Designing a nanobody against large ribosomal subunit protein bL21

Target, bL21: MFAVIKAGGKQYKVDRNSVIKVEKIDGELGSKIQFDQILMIGEYSKPSFIGTPIVKGAIVTAEITNQLKDNKIIAFKKKRRKNYRRKAGHRQELTELKILDITKQ

Starting nanobody, numbered sequentially along the chain: QLQLVESGGGLVQAGGSMRLSCAASGSGSVFWMGWHRQAPGKQRELVAAIIYEYTYYDDSVKGRFTISRDNTKNTVYLQMNSLKVEDTAVYYCARFVEDGPELEQYWGQGTQVTVSS

The predicted pose of the binder on its target:
């Protein structure tokens, strides 16, 4: 079973256990989130439900598995570095998700 | 970059037929290819699509429109028969190309179809 979801202005084709990186969603690692902007649900390569524009009653549940920051500096026991300016201006924050379930009522 | 070029639009009388073509440059793992339309003052709506090897049609065009493709020419067609005035719109071809789990969306510039009574 797969779904096409809309997240952060982009679209993703996912199935159970898919890992995707989306525009940042606030939350701690292990938090569960739900997507209700589902454009399609199908099985293998066969579409079963196609949204017009969304598939009503469809939910995709995901778990936050990582929070990614291009400009995040992690220092174990070190002083602040002076080089943080190198990456300013074009960094993106992403959230890594693991797809747990795809449901249609 | 994938580029989509539509052709075949124009003026046609009600009850007539027209075929739209959408040629693509480039290749990739195409998940979805098809046609949307936008009538004046309305939102863009899905008309027909090929999703892998399956076809989809909006209820308003079933039995009148046929989507097909020619993989050797990398071209998708929309055959429109029994045209009605309400089919008047700008028709856009589109493709969703897989890039890992992300779907990249590509659109043509549109071709006008005008159905006169």
């Amino acid at each position: 079973m797969f779904a096409v979801i809309k997240a952060g202005g982009k679209q993703y084709k996912v199935d159970r256990n898919s890992v995707i990186k989306v525009e940042k969603i606030d939350g701690e690692l292990g938090s569960k989130i739900q997507f209700d902007q589902i454009l399609m649900i199908g099985e293998y390569s066969k579409p079963s439900f196609i949204g017009t524009p969304i598939v009503k009653g469809a939910i995709v549940t995901a778990e936050i598995t990582n929070q990614l920051k291009d400009n995040k500096i992690i220092a174990f026991k070190k002083k602040r570095r002076k080089n943080y300016r190198r990456k300013a201006g074009h960094r993106q924050e992403l959230t890594e998700l693991k797809i747990l379930d795809i449901t249609k009522q | 970059q994938l580029q989509l070029v539509e052709s075949g639009g124009g003026l046609v009388q009600a009850g007539g037929s027209m075929r739209l073509s959408c040629a693509a440059s480039g290749s990739g793992s195409v998940f979805w290819m098809g046609w949307h339309r936008q009538a004046p003052g309305k939102q863009r709506e899905l008309v027909a699509a090929i999703i892998y090897e399956y076809t989809y049609y909006d209820d308003s065009v079933k039995g009148r429109f046929t989507i097909s493709r020619d993989n050797t020419k990398n071209t998708v067609y929309l055959q429109m028969n029994s045209l009605k005035v309400e089919d008047t719109a700008v028709y856009y071809c589109a493709r969703f190309v897989e890039d890992g789990p992300e779907l990249e969306q590509y659109w043509g510039q549109g071709t006008q179809v005008t159905v006169s009574s």

All structures and outcomes here come from computation, and none was measured in an experiment.

1. The starting nanobody is the first template, meaning the best design so far. Its Y54, in CDR2, rests against target S45, K46 and P47. What would you predict for Y54I? Probably weaker engagement. Isoleucine only grazes this stretch, and binder I51 loses target P47. Despite new contacts from binder W32 and Y52, the broad ring appears to fit better.

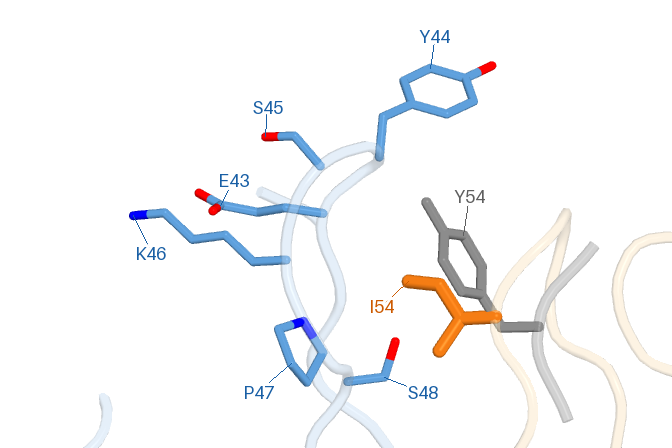
Y54I beside target E43 to S48, with the old side chain gray, the new one orange and the target blue. These views use one predicted model apiece and draw its polar contacts as dashes; only those that persist from model to model count as bonds in the text.

2. In CDR3, binder P101 touches target I20 and shares a backbone hydrogen bond with target K13. Does P101I strengthen or weaken the complex? It is predicted to weaken it. No reliable binding pose emerges, so the cause is uncertain, though a side chain branched near the backbone may fit poorly here.

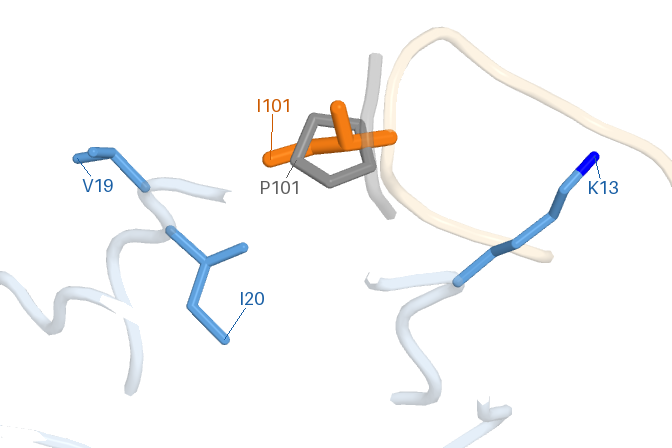
P101I near target K13, V19 and I20.

3. Binder Y56 lies against target I50, binder F96 and Q105 brush target Q11, and binder V30 has no lasting contact. Does V30T+Y56L+F96W+Q105D hurt binding? Yes, predicted binding falls. The candidate cannot be placed with confidence, and the loss cannot be assigned to any one mutation.

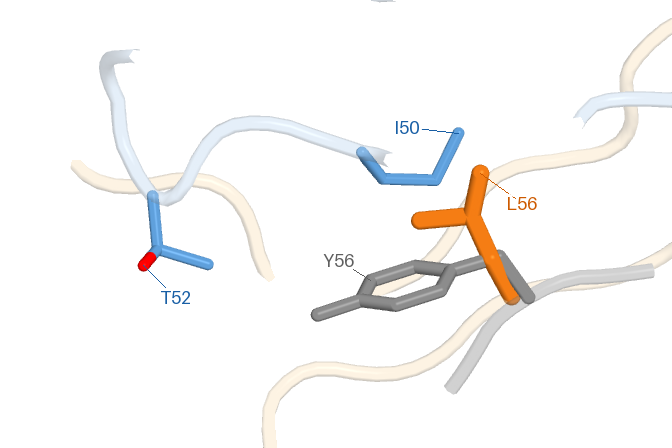
Y56L with target I50 and T52.

4. Binder E102 forms a salt bridge with target K10 and leans on target Y12. Could E102D boost affinity? No, it is expected to reduce it sharply, and the pose becomes uncertain. Aspartate keeps the charge but is one carbon shorter, which suggests that reach matters here.

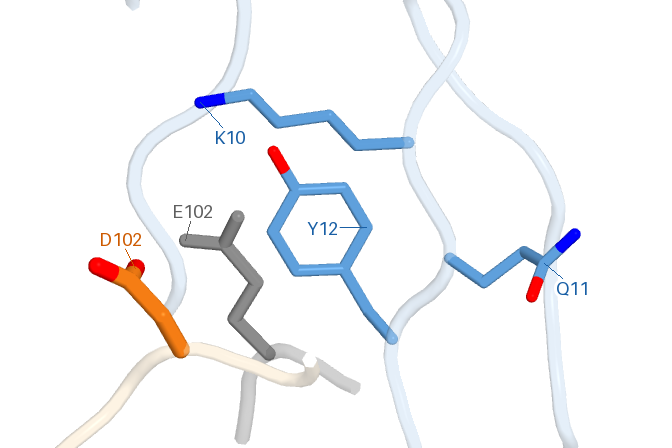
E102D laid onto the template's pose, near target K10, Q11 and Y12.

5. Y54D puts an acid in place of the binder ring that covers target S45, K46 and P47. What happens to engagement? It is predicted to weaken. There is no dependable pose to inspect, but any attraction to target K46 apparently fails to repay the lost aromatic surface.

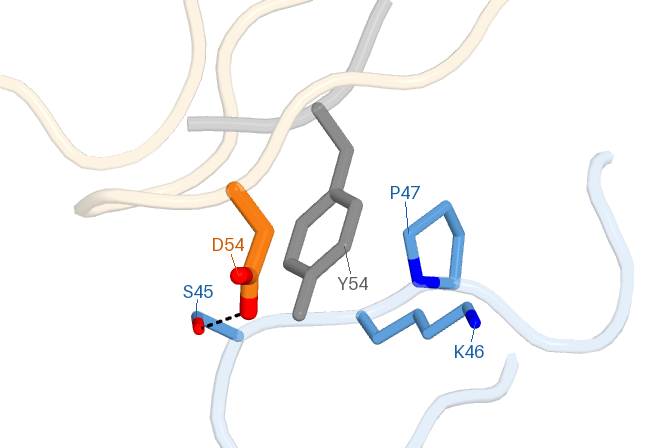
Y54D beside target S45, K46 and P47.

6. Binder I51 nestles against target M40, P47 and I50, with binder Y54 and Y56 on the same patch. Binder L103 contacts target V4, Q11, Y12 and K13, and pairs with Q11 through the backbone. Does I51V+Y54K+Y56I+L103Q strengthen or weaken the complex? It greatly weakens the modelled complex, leaving no trustworthy pose. Removing nonpolar surface from both patches is a plausible cause.

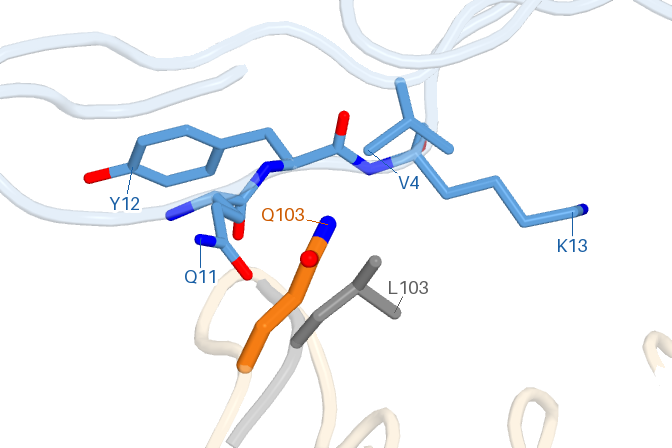
L103Q overlaid on the template's pose, with target V4, Q11, Y12 and K13.

7. Binder Y52 hydrogen-bonds to target K13 and touches S45, while binder I51, P101 and L103 cover target residues including M40, I20 and V4, respectively. Does I51M+Y52N+P101G+L103T hurt binding? Yes, predicted binding suffers badly. No clear arrangement is found. Smaller side chains and a looser CDR3 may contribute, but their effects cannot be separated.

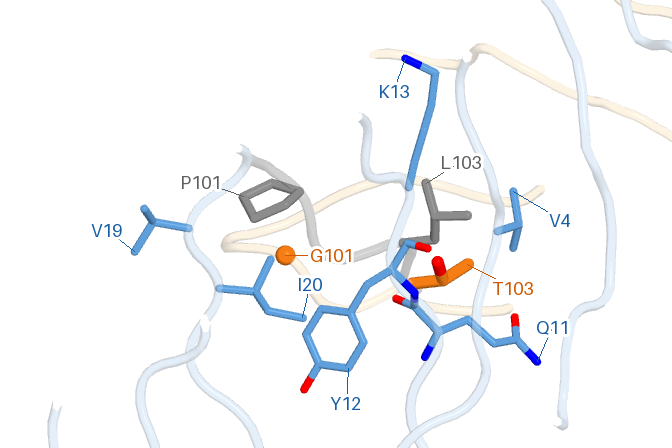
L103T and P101G on the template's pose, near target V4, Q11, K13 and I20.

8. Binder F31, in CDR1, sits among target F2, V4, K13 and M40. Binder I51 also meets M40, and binder F96 and Q105 skim target Q11. Could F31H+I51T+F96D+Q105R boost affinity? No, computed binding drops steeply. The pose is unresolved, but putting polar groups against a largely hydrophobic surface is probably costly.

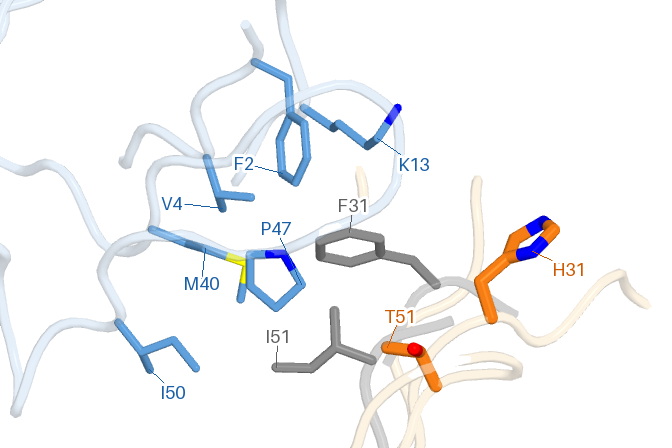
F31H and I51T on the template's pose, with target F2, V4, M40, P47 and I50.

9. Binder Y54 and Y56 cover target P47 and I50, binder E98 grazes target K13, and binder E102 pairs with target K10. What do you expect from Y54Q+Y56E+E98M+E102Q? The prediction is much weaker engagement, without a settled pose. Losing both rings may matter, although the CDR3 mutations could share the blame.

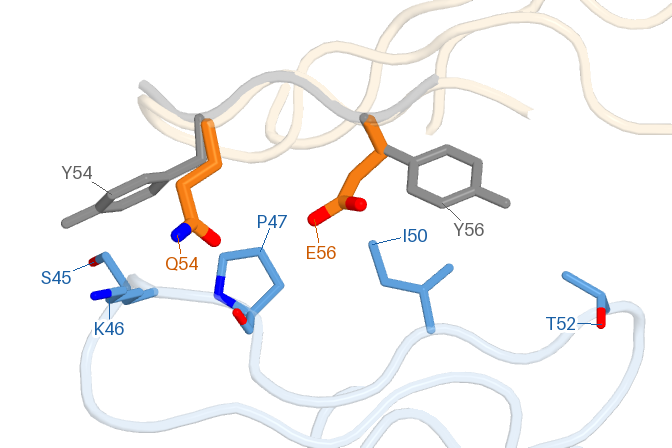
Y54Q and Y56E laid onto the template's pose, near target S45, K46, P47, I50 and T52.

10. Y56I changes only the binder tyrosine resting on target I50. Does it strengthen or weaken the complex? It weakens the predicted complex severely. No credible pose shows why, but hydrophobicity alone seems unable to replace the length and flat face of tyrosine.

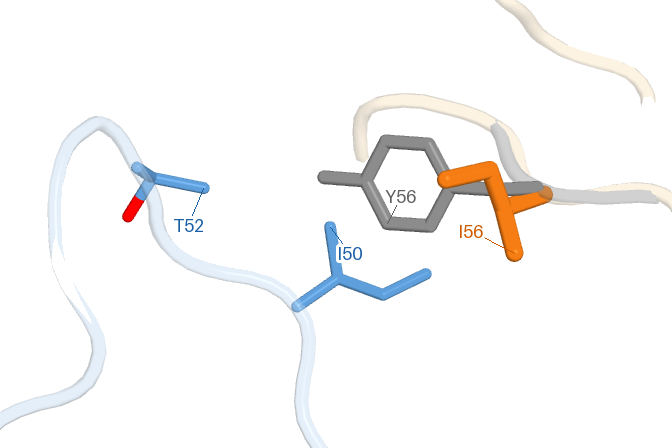
Y56I overlaid on the template's pose, beside target I50 and T52.

11. Binder F96 makes only glancing contact with target Q11. Does F96W on its own hurt binding? No, it is predicted to help, and this candidate becomes the template. The larger ring reaches target V4, probably filling space that phenylalanine leaves open. In candidate 3, the accompanying mutations evidently mask this benefit.

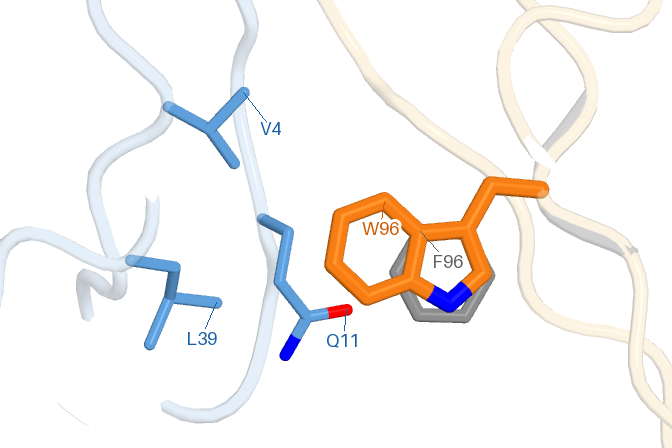
F96W with target V4, Q11 and L39.

12. In this template, binder L103 fits against target V4, Q11 and K13. Could L103M boost affinity? No, a large loss is predicted. Methionine keeps the backbone hydrogen bond to target Q11, and binder L46 gains target T52, but position 103 no longer meets V4. Leucine's branched tip probably suits that spot better than a flexible chain.

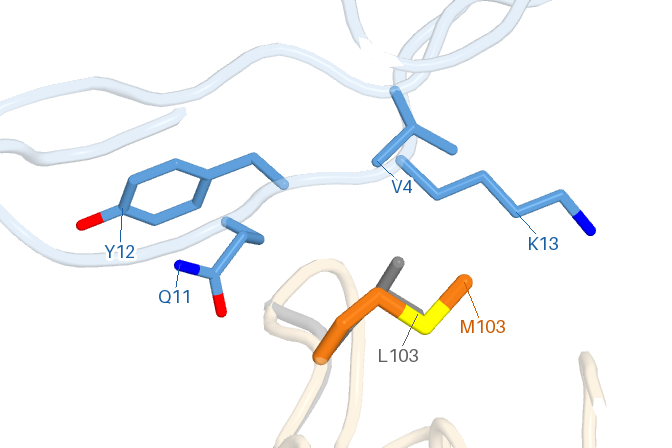
L103M among target V4, Q11, Y12 and K13.

13. Binder Q105 only just reaches target Q11. What consequence would you predict for Q105M? Probably weaker engagement. Methionine finds no stable partner on the target, so in this template it may simply leave a nonpolar side chain exposed.

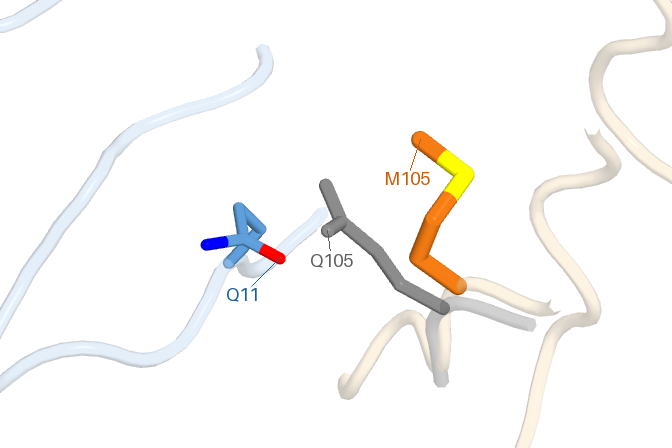
Q105M near target Q11.

14. Binder I51 still sits against target M40, P47 and I50. Does I51R strengthen or weaken the complex? The modelled complex is far weaker. Arginine merely brushes target Y44, binder F31 loses target M40, and binder Y52 loses its hydrogen bond to target K13 and its contact with S45. New contacts elsewhere do not compensate. A long, charged side chain on this hydrophobic patch likely shifts the interface.

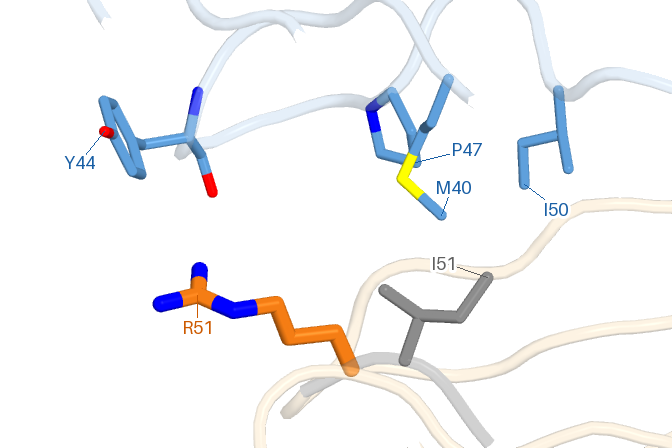
I51R with target M40, Y44, P47 and I50.

15. Binder W32 and Q105 lightly touch target M40 and Q11, respectively. Binder P101 meets target I20 and K13, and binder E102 bridges to target K10. Does W32Y+P101Y+E102L+Q105M hurt binding? No, predicted binding improves, and all four mutations join F96W in the template. Binder Y32 now presses on target M40, M105 on target Q11, and L46 on target T52. Binder Y101 keeps proline's contacts, adds target Y12 and hydrogen-bonds to the backbone of target K21. Binder L102 lies along target K10 and Y12, so the salt bridge is dispensable in this combination. Broader packing probably explains the gain, but no single mutation can be credited, and Q105M alone is unfavorable.

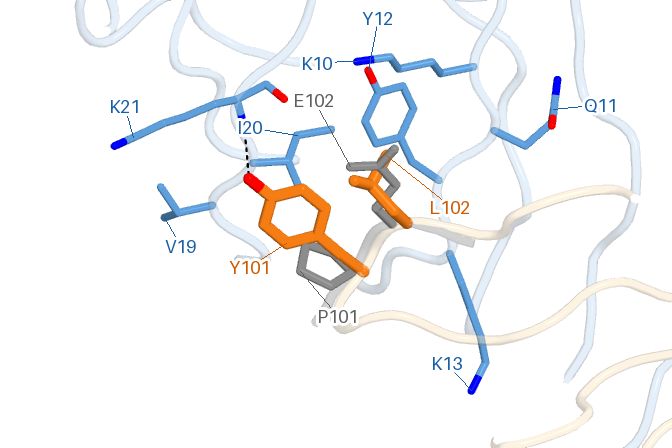
P101Y and E102L near target K10, Y12, K13, I20 and K21.

16. Binder F31 now contacts target V4, K13 and M40. Could F31I boost affinity? Yes, it is predicted to, and the mutation is kept. Isoleucine has no persistent target contact, but binder W96 gains target M40. The smaller residue may let the tryptophan settle in, although the contacts alone do not establish this.

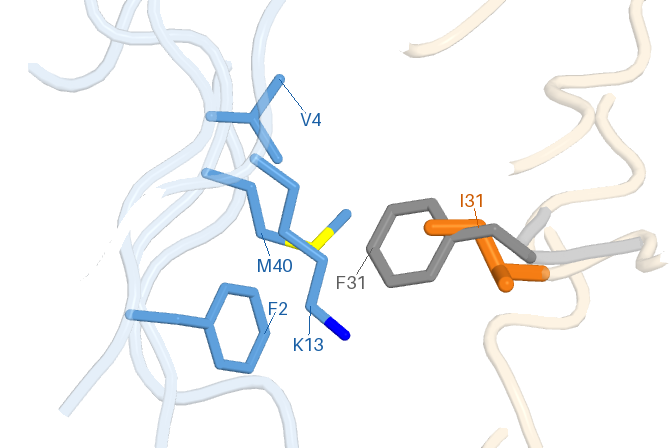
F31I beside target F2, V4, K13 and M40.

The best design overall is candidate 16, carrying F31I+W32Y+F96W+P101Y+E102L+Q105M. It is predicted to bind far better than the starting nanobody, and its interface is modelled with confidence.

Final nanobody: QLQLVESGGGLVQAGGSMRLSCAASGSGSVIYMGWHRQAPGKQRELVAAIIYEYTYYDDSVKGRFTISRDNTKNTVYLQMNSLKVEDTAVYYCARWVEDGYLLEMYWGQGTQVTVSS

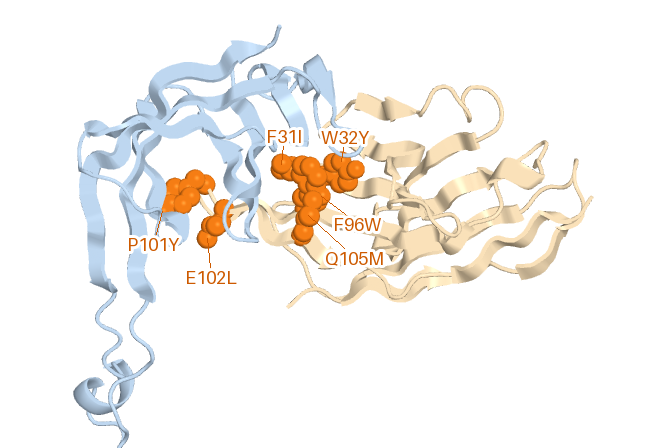
The whole final complex, with the target pale blue, the binder pale orange and the side chains that differ from the start as orange spheres.

The predictions favor a binder that covers the target's hydrophobic strand surfaces with closely fitting side chains. In CDR2, this means nonpolar I51 on target M40, P47 and I50, aromatic Y54 and Y56 alongside, and Y52 hydrogen-bonding to target K13. A large ring at binder position 96 spans target V4, L39 and M40, accompanied by binder Y32 and the smaller I31.

In CDR3, the models favor backbone hydrogen bonds from positions 101 and 103 to target K13 and Q11, with leucine at 103 reaching target V4. Binder Y101, L102 and M105 are supported as a group with Y32, and binder E98 ends up in a salt bridge with target K13.

The predictions argue against charge at binder position 51, losing the rings at 54 or 56, and replacing L103. They also disfavor P101I, E102D and Q105M as lone mutations. Shape and reach seem to matter enough here that preserving charge or hydrophobicity does not make a substitution safe.